# Side-chain swaps in a nanobody against phloem sap 13 kDa protein 1

Our target was phloem sap 13 kDa protein 1, a thioredoxin-like protein from flowering plants. The site was a patch of loops and neighbouring helices around an exposed tryptophan.

Here is the target: MGQLFSSPAADEGNSPVVAIHSENAWNDHWKSHKDSSKLMVIDFSASWCGPCRFIEPAFKAMAAKYTDVVFVKIDVDELSEVAQQWQVQAMPTFVLVKGGSEVGRVVGAKKDELEKKIEQLRA

And here is the starting nanobody: EVQLVESGGGLVQPGGSLTLSCAASGFGSRIFSGAWYRQAPGKKRELVAGVSSPDDPYYMDSVKGRFTISRDNAKNSVYLQMNSLRAEDTAVYYCAAQGPFDADKNYWGQGTLVTVSS

Backbone model:
């Protein structure tokens, strides 16, 4: 009878990365962030994107390390209008937001550059 | 300059098959990731199938079991085998690709028309 809810995805259940799957969920998250002083890092990715797969373990590790930063993942093919609003033209693209404003952006799977920006901007 | 050229589109009856090809030129190395998108008139472009390295194909639910994406590194090409075609598969099909070392550029073809009509 209902034994098979997927366990809250063993990978996702062990990661503080918040996956957003609907425009309403995005809007709620954005509204909450606008009133927060925390840095938010948005990973715009696609399921077919090889470089996105390579950086994914590092992104999850950063989410576990920087507990004062909100890490979000958006699939550009699932939420194409959100990706368009943020002018995402290549995957992965990481957009860094603080207080409702974009404060940085990293295009490509450049994990060292991303981590440096997070360190710089999370204070 | 990287160019993606799609071919293989055409008119086919329901239940028929087509193979779409996407040949890449101007890459210094092989295609790392490839995808097929489609766009029907008046509709948003949607991801149909994708494949990355290592090969791990993705398919939209409505084409699972009917379509197969593959990659041929020697020919620097991505293919979409479409079987059991239905009228709702009618669309312009676009190829997209990325190289292995530079994910800050996505490349797109100009599209190939598939019409499924009796």
């Amino acid at each position: 009878m209902g034994q098979l809810f997927s366990s809250p995805a063993a990978d996702e259940g062990n990661s503080p990365v918040v996956a957003i799957h609907s425009e309403n969920a995005w809007n709620d998250h954005w509204k909450s962030h606008k009133d927060s002083s925390k840095l938010m890092v948005i990973d715009f990715s696609a399921s077919w994107c090889g470089p996105c797969r390579f950086i994914e373990p590092a992104f999850k590790a950063m989410a576990a390390k920087y507990t004062d930063v909100v890490f979000v993942k958006i699939d550009v093919d699932e939420l194409s209008e959100v990706a368009q609003q943020w002018q995402v033209q290549a995957m992965p693209t990481f957009v860094l937001v603080k207080g409702g404003s974009e404060v940085g952006r990293v295009v490509g799977a450049k994990k060292d550059e991303l981590e440096k920006k997070i360190e710089q901007l999370r204070a | 300059e990287v160019q993606l050229v799609e071919s293989g589109g055409g008119l086919v009856q329901p239940g028929g098959s087509l193979t779409l090809s996407c040949a890449a030129s101007g890459f210094g190395s092989r295609i790392f990731s490839g995808a097929w998108y489609r766009q029907a008139p008046g509709k948003k472009r949607e991801l149909v199938a994708g494949v990355s390295s290592p090969d791990d194909p993705y398919y939209m639910d409505s084409v699972k079991g009917r379509f197969t994406i593959s990659r041929d590194n020697a020919k620097n090409s991505v293919y979409l085998q479409m079987n059991s075609l239905r009228a709702e598969d009618t669309a312009v099909y676009y190829c997209a690709a990325q190289g292995p070392f530079d994910a800050d550029k996505n490349y797109w073809g100009q599209g190939t028309l598939v019409t499924v009509s009796s």

All the structures and binding effects that follow were computed, not measured. Numbering runs sequentially along each chain and follows no antibody scheme.

In the starting model, the binder's Ser33, Ala35, Tyr37, Leu47, Ala96 and Gln98 gathered around the target's Trp48, while CDR2 met the target's Arg53. Each trial changed the best design so far, the incumbent, and was judged against it.

## Trial 1: D56W and K105W

We began with D56W in CDR2 and K105W in CDR3, and predicted affinity was lower. Asp56 had formed a salt bridge with the target's Arg53, while Lys105 only grazed its Ala90. The variant could not be placed reliably, so the loss of that charge pair was only a plausible cause.

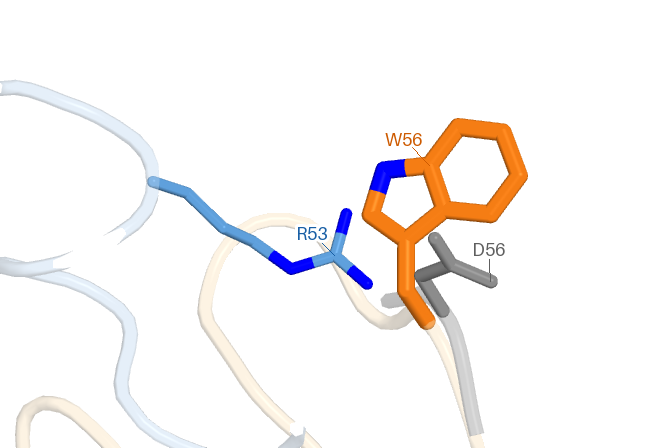
D56W, overlaid on the earlier pose beside target Arg53, with the old side chain gray, the new one orange and the target blue. These views use one predicted model apiece and draw its polar contacts as dashes; the text goes by what most predictions agree on, which may be fewer bonds.

## Trial 2: S52L and A103W

Pairing S52L in CDR2 with A103W in CDR3 lowered predicted affinity. Ser52 had hydrogen-bonded to the target's Arg53, and Ala103 had rested against its Pro51 and Gly108. No dependable pose emerged. Tryptophan may have been too bulky, but neither swap was tested alone.

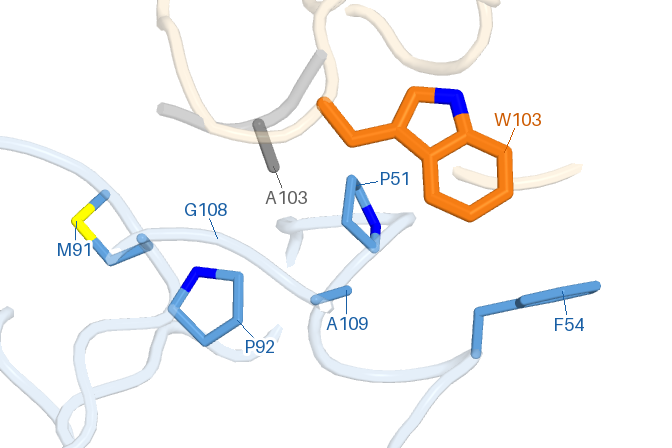
A103W among target residues including Pro51, Met91 and Gly108.

## Trial 3: A35M and N106W

With A35M in CDR1 and N106W in CDR3, predicted affinity came out lower. Ala35 had sat against the target's Trp48, and Asn106 against its Ala90. Both replacements were larger, which suggested crowding, although the model was too uncertain to show it.

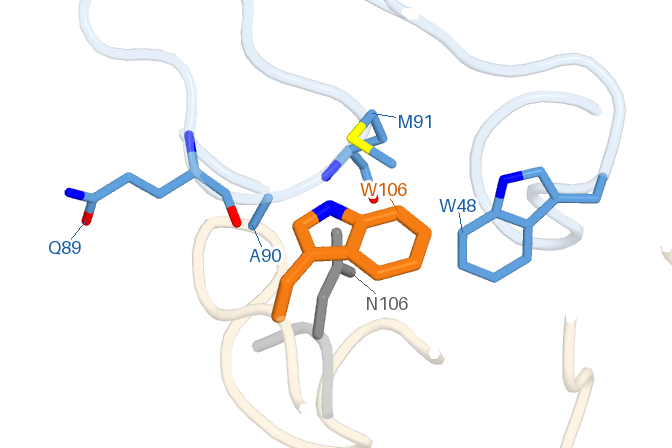
N106W, overlaid on the earlier pose near target Trp48, Ala90 and Met91.

## Trial 4: A35W and Q98I

Next came A35W with the CDR3 swap Q98I, giving lower predicted affinity. Both original residues had touched the target's Trp48, and Gln98 had also hydrogen-bonded to the backbone of its Met91. An isoleucine side chain cannot make that bond, and tryptophan needs far more room than alanine. With the pose unresolved, either could have mattered.

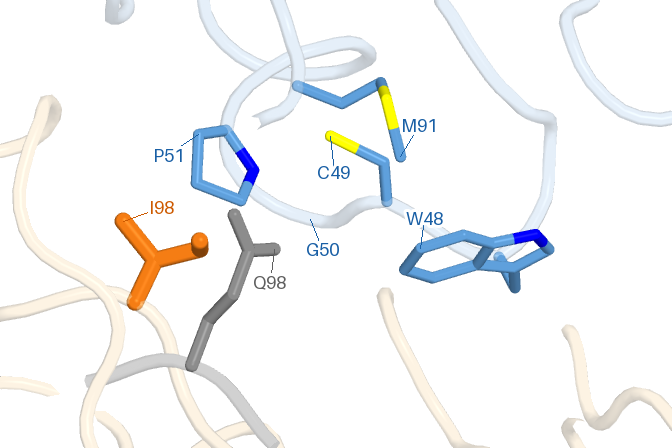
Q98I with target Trp48, Cys49, Pro51 and Met91.

## Trial 5: S33M and S52Q

Predicted affinity was lower for S33M in CDR1 combined with S52Q. Ser33 had hydrogen-bonded to the target's backbone at Trp48 and Gly50, and Ser52 to its Arg53. Longer side chains may have spoiled that close approach, though there was no trustworthy structure to check.

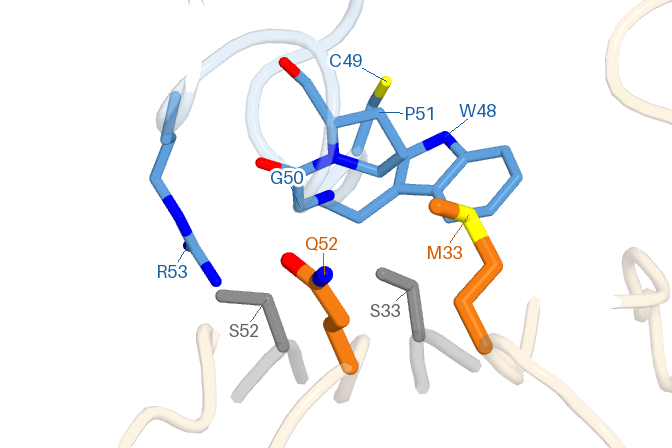
S33M and S52Q near target Trp48, Gly50 and Arg53.

## Trial 6: Q98W and N106Q

The CDR3 swaps Q98W and N106Q together lowered predicted affinity. They replaced the glutamine that bonded to the target's Met91 backbone and the asparagine beside its Ala90. The new contacts could not be established, but losing that hydrogen bond was one possible cost.

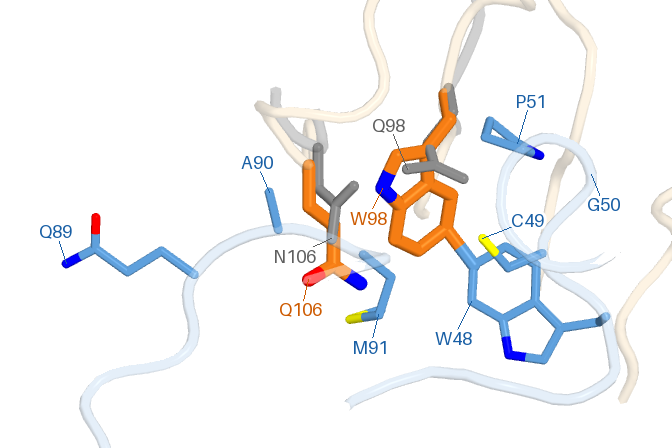
Q98W and N106Q near target Trp48, Pro51, Ala90 and Met91.

## Trial 7: S33I

On its own, S33I gave lower predicted affinity, leaving the starting design as the incumbent. The variant had no reliable pose, but this time the effect belonged to one position. Serine's small hydroxyl probably suited the target's backbone at Trp48 and Gly50 better than a branched hydrocarbon did.

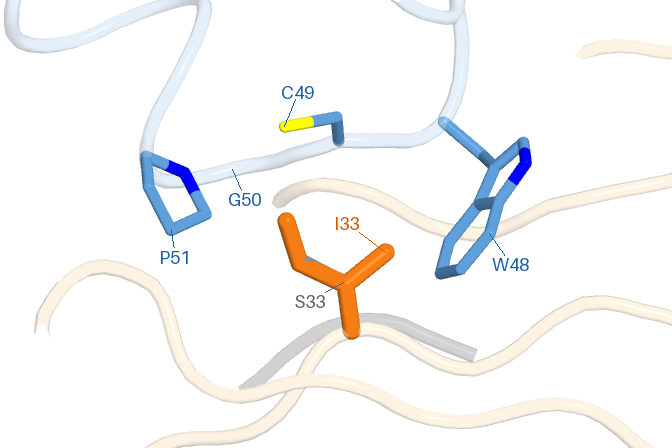
S33I, overlaid on the earlier pose beside target Trp48 through Pro51.

## Trial 8: S52I

The single swap S52I made predicted affinity much higher, and this variant became the incumbent. Where serine had hydrogen-bonded to the target's Arg53, isoleucine nestled against its Trp48, Cys49, Gly50 and Arg53. Why might that trade pay? Water competes for exposed hydrogen bonds, so burying nonpolar surface can be worth more. The similar leucine in trial 2 may have had an unsuitable shape, or been undone by A103W.

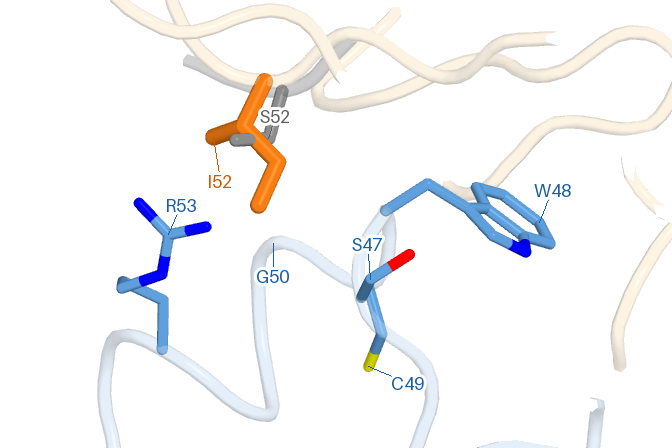
S52I with target Trp48, Cys49, Gly50 and Arg53.

## Trial 9: G34E and K105L

Adding G34E in CDR1 and K105L left predicted affinity much lower. Gly34 had only brushed the target's Trp48, and Lys105 its Ala90, so the old contacts explained little, and the new ones were uncertain. A charged side chain in place of glycine might have disturbed the nanobody's own fold.

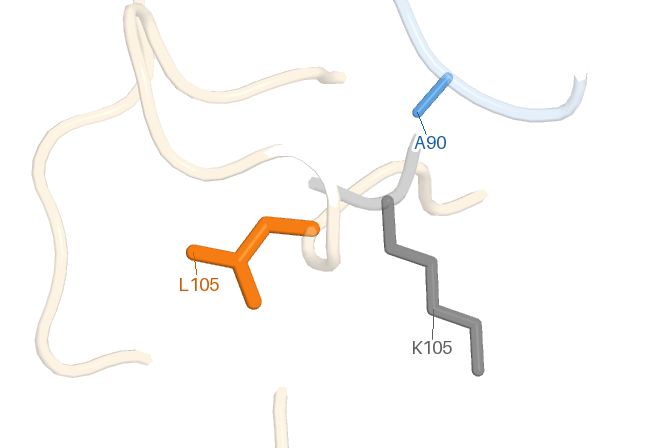
K105L, overlaid on the earlier pose beside target Ala90.

## Trial 10: Y58K

For Y58K in CDR2, predicted affinity was lower. Tyrosine and lysine each made only glancing contact with the target's Ser47, so the contacts did not account for the difference.

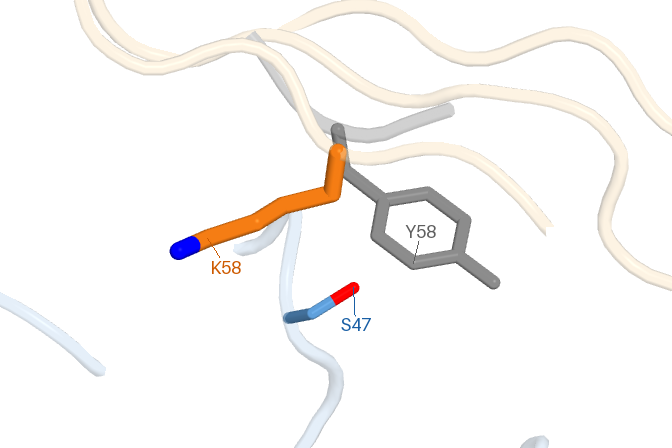
Y58K beside target Ser47.

## Trial 11: F32I

F32I, in CDR1, brought much lower predicted affinity. Yet isoleucine lay against the target's Gly50 and Pro51, just as phenylalanine had. Perhaps the flat ring fitted proline better or supported its own loop, but the contacts alone gave no answer.

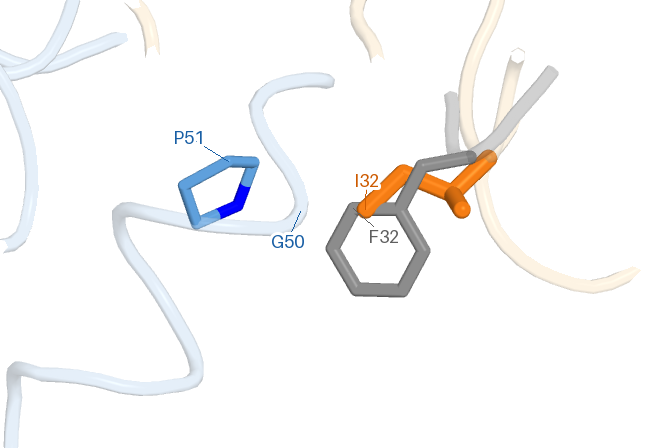
F32I beside target Gly50 and Pro51.

## Trial 12: V51L and D56I

Predicted affinity was far lower when CDR2 carried V51L and D56I. In the incumbent, Val51 had merely skimmed the target's Trp48, and Asp56 its Arg53. The variant found no convincing pose. As in trial 1, removing a negative charge near arginine may have hurt, but a second swap again clouded the reading.

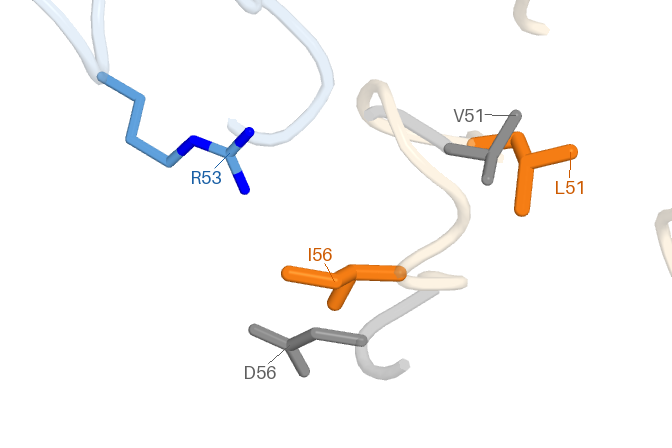
D56I and V51L with target Arg53.

## Trial 13: D104G and N106I

In CDR3, D104G with N106I gave higher predicted affinity, and both joined S52I in the incumbent. Asp104 had lightly touched the target's Ala90 and Val107, whereas Gly104 made a backbone-to-backbone hydrogen bond with its Met91. Ile106 kept asparagine's contact with that methionine and also reached the target's Trp48.

Elsewhere, the binder's Tyr58 settled against target Ser47, and the binder's Ala103 lost contact with target Pro51. Glycine's flexibility may have let the backbones meet while isoleucine added nonpolar packing, but the credit belonged to the pair.

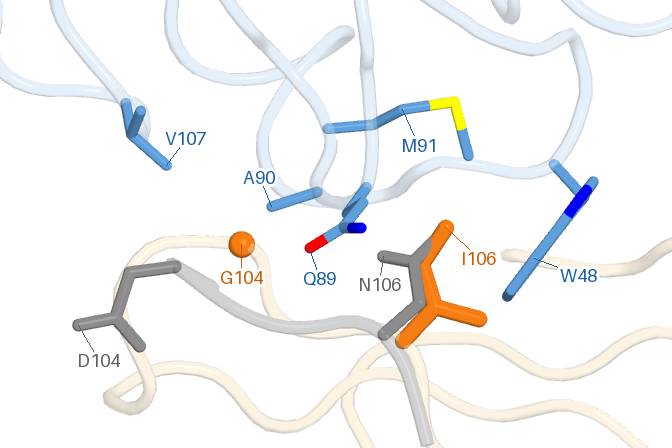
N106I and D104G near target Trp48, Ala90, Met91 and Val107.

## Trial 14: A35F and A97F

Introducing A35F with A97F, at the base of CDR3, sent predicted affinity much lower. Ala35 had lain against the target's Trp48, with Ala97 at the fringe of that contact. No reliable complex was modelled, and the rings plausibly took space needed by that tryptophan or by the nanobody's core.

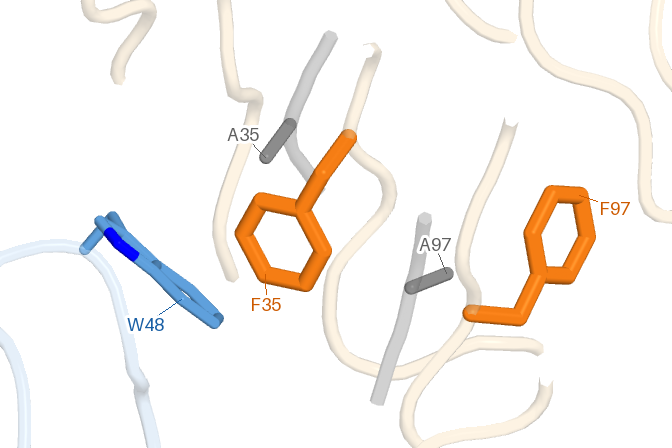
A35F and A97F with target Trp48.

## Trial 15: Q98W

Tested alone, Q98W produced far lower predicted affinity. The incumbent's Gln98 had fitted against the target's Trp48, Cys49 and Pro51 while hydrogen-bonding to its Met91 backbone. The new pose was uncertain, but a rigid double ring probably could not occupy that slot as a slender amide had.

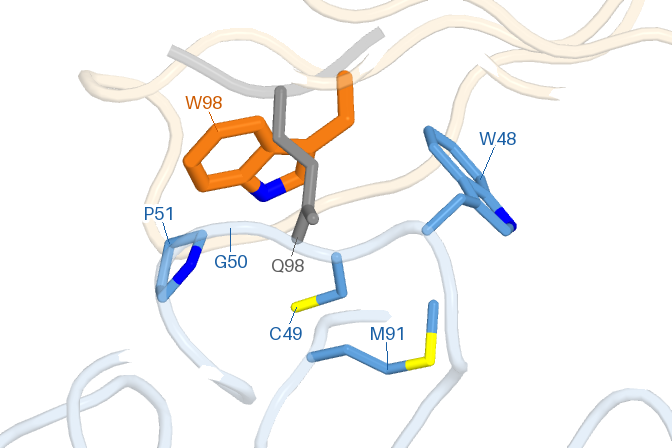
Q98W among target Trp48, Cys49, Pro51 and Met91.

## Trial 16: P57T and Y58K

The adjacent CDR2 swaps P57T and Y58K yielded higher predicted affinity, and both were carried forward. Neither proline nor threonine at 57 touched the target consistently, and Lys58 leaned on the target's Ser47 as tyrosine had, so the contacts left the gain unexplained.

Recall that Y58K alone had lowered predicted affinity. Removing proline may have relaxed the loop, but CDR3 had also changed since then, so we could not credit P57T alone.

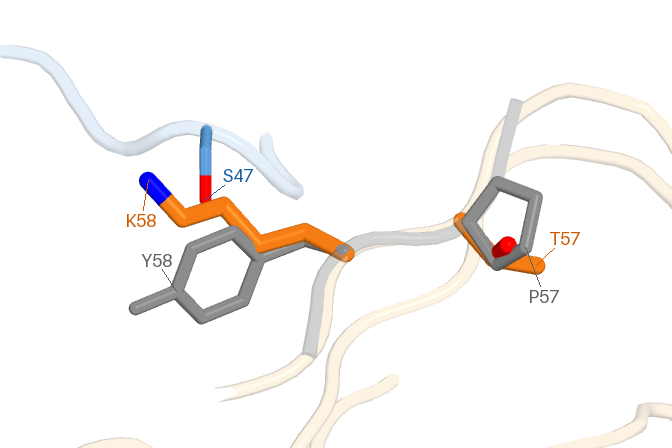
Y58K and P57T with target Ser47.

## Trial 17: A35I and I52V

With A35I and I52V, predicted affinity was much lower, and the incumbent stayed. Ile35 still met the target's Trp48, as alanine had. Val52, however, only grazed the target's Trp48 and Arg53, where isoleucine had packed against both and Gly50.

The binder's Ser33 and Tyr37 also lost their packing against target Trp48, as did Lys58 against target Ser47. Extra bulk at 35, shorter reach at 52, or both may have loosened the fit.

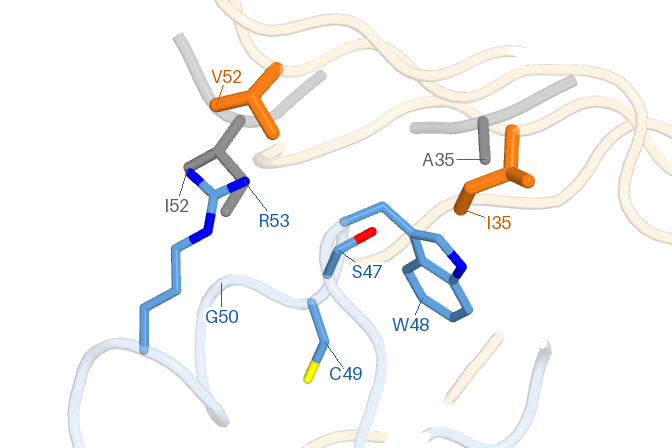
I52V and A35I near target Ser47, Trp48, Gly50 and Arg53.

## The design with S52I, P57T, Y58K, D104G and N106I

The best of the series was the variant from trial 16, with much higher predicted affinity than the start and a confidently modelled interface.

Here is its sequence: EVQLVESGGGLVQPGGSLTLSCAASGFGSRIFSGAWYRQAPGKKRELVAGVISPDDTKYMDSVKGRFTISRDNAKNSVYLQMNSLRAEDTAVYYCAAQGPFDAGKIYWGQGTLVTVSS

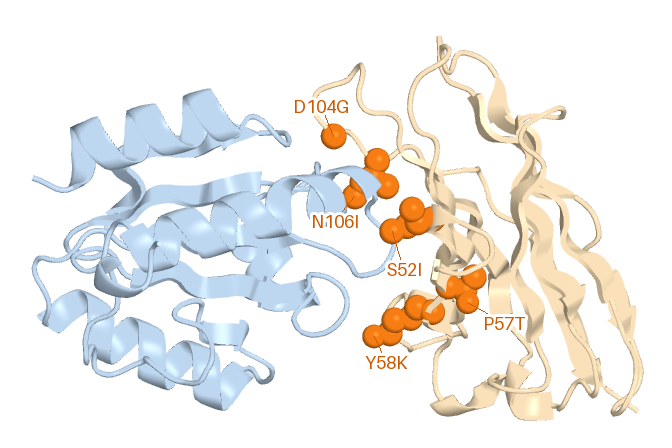
The whole final complex, with the target pale blue, the binder pale orange and side chains that differ from the start as orange spheres.

So what did this target want from a binder? The predictions favored a close enclosure of its Trp48, built from small alanines at binder positions 35 and 96, framework Tyr37 and Leu47, and nonpolar isoleucines at 52 and 106. Ile52 had the clearest support, having been tested alone.

They also favored hydrogen bonds to the target's backbone, from a small Ser33 to Trp48, and from a slender Gln98 and the main chain of Gly104 to Met91. Around these, the binder's Tyr37 hydrogen-bonded to target Trp48 and Asp77, while the binder's Lys44 and Asp56 formed salt bridges with target Glu81 and Arg53, respectively. Lys58 was favored only alongside Thr57 and the altered CDR3.

The swaps to avoid, by these predictions, were isoleucine in place of Phe32 or Ser33, and tryptophan in place of Gln98. Every variant that enlarged Ala35 or replaced Asp56 also had lower predicted affinity, though always with a second swap present. Added nonpolar bulk seemed to help only where it had room and left the bonds to the target's backbone largely intact.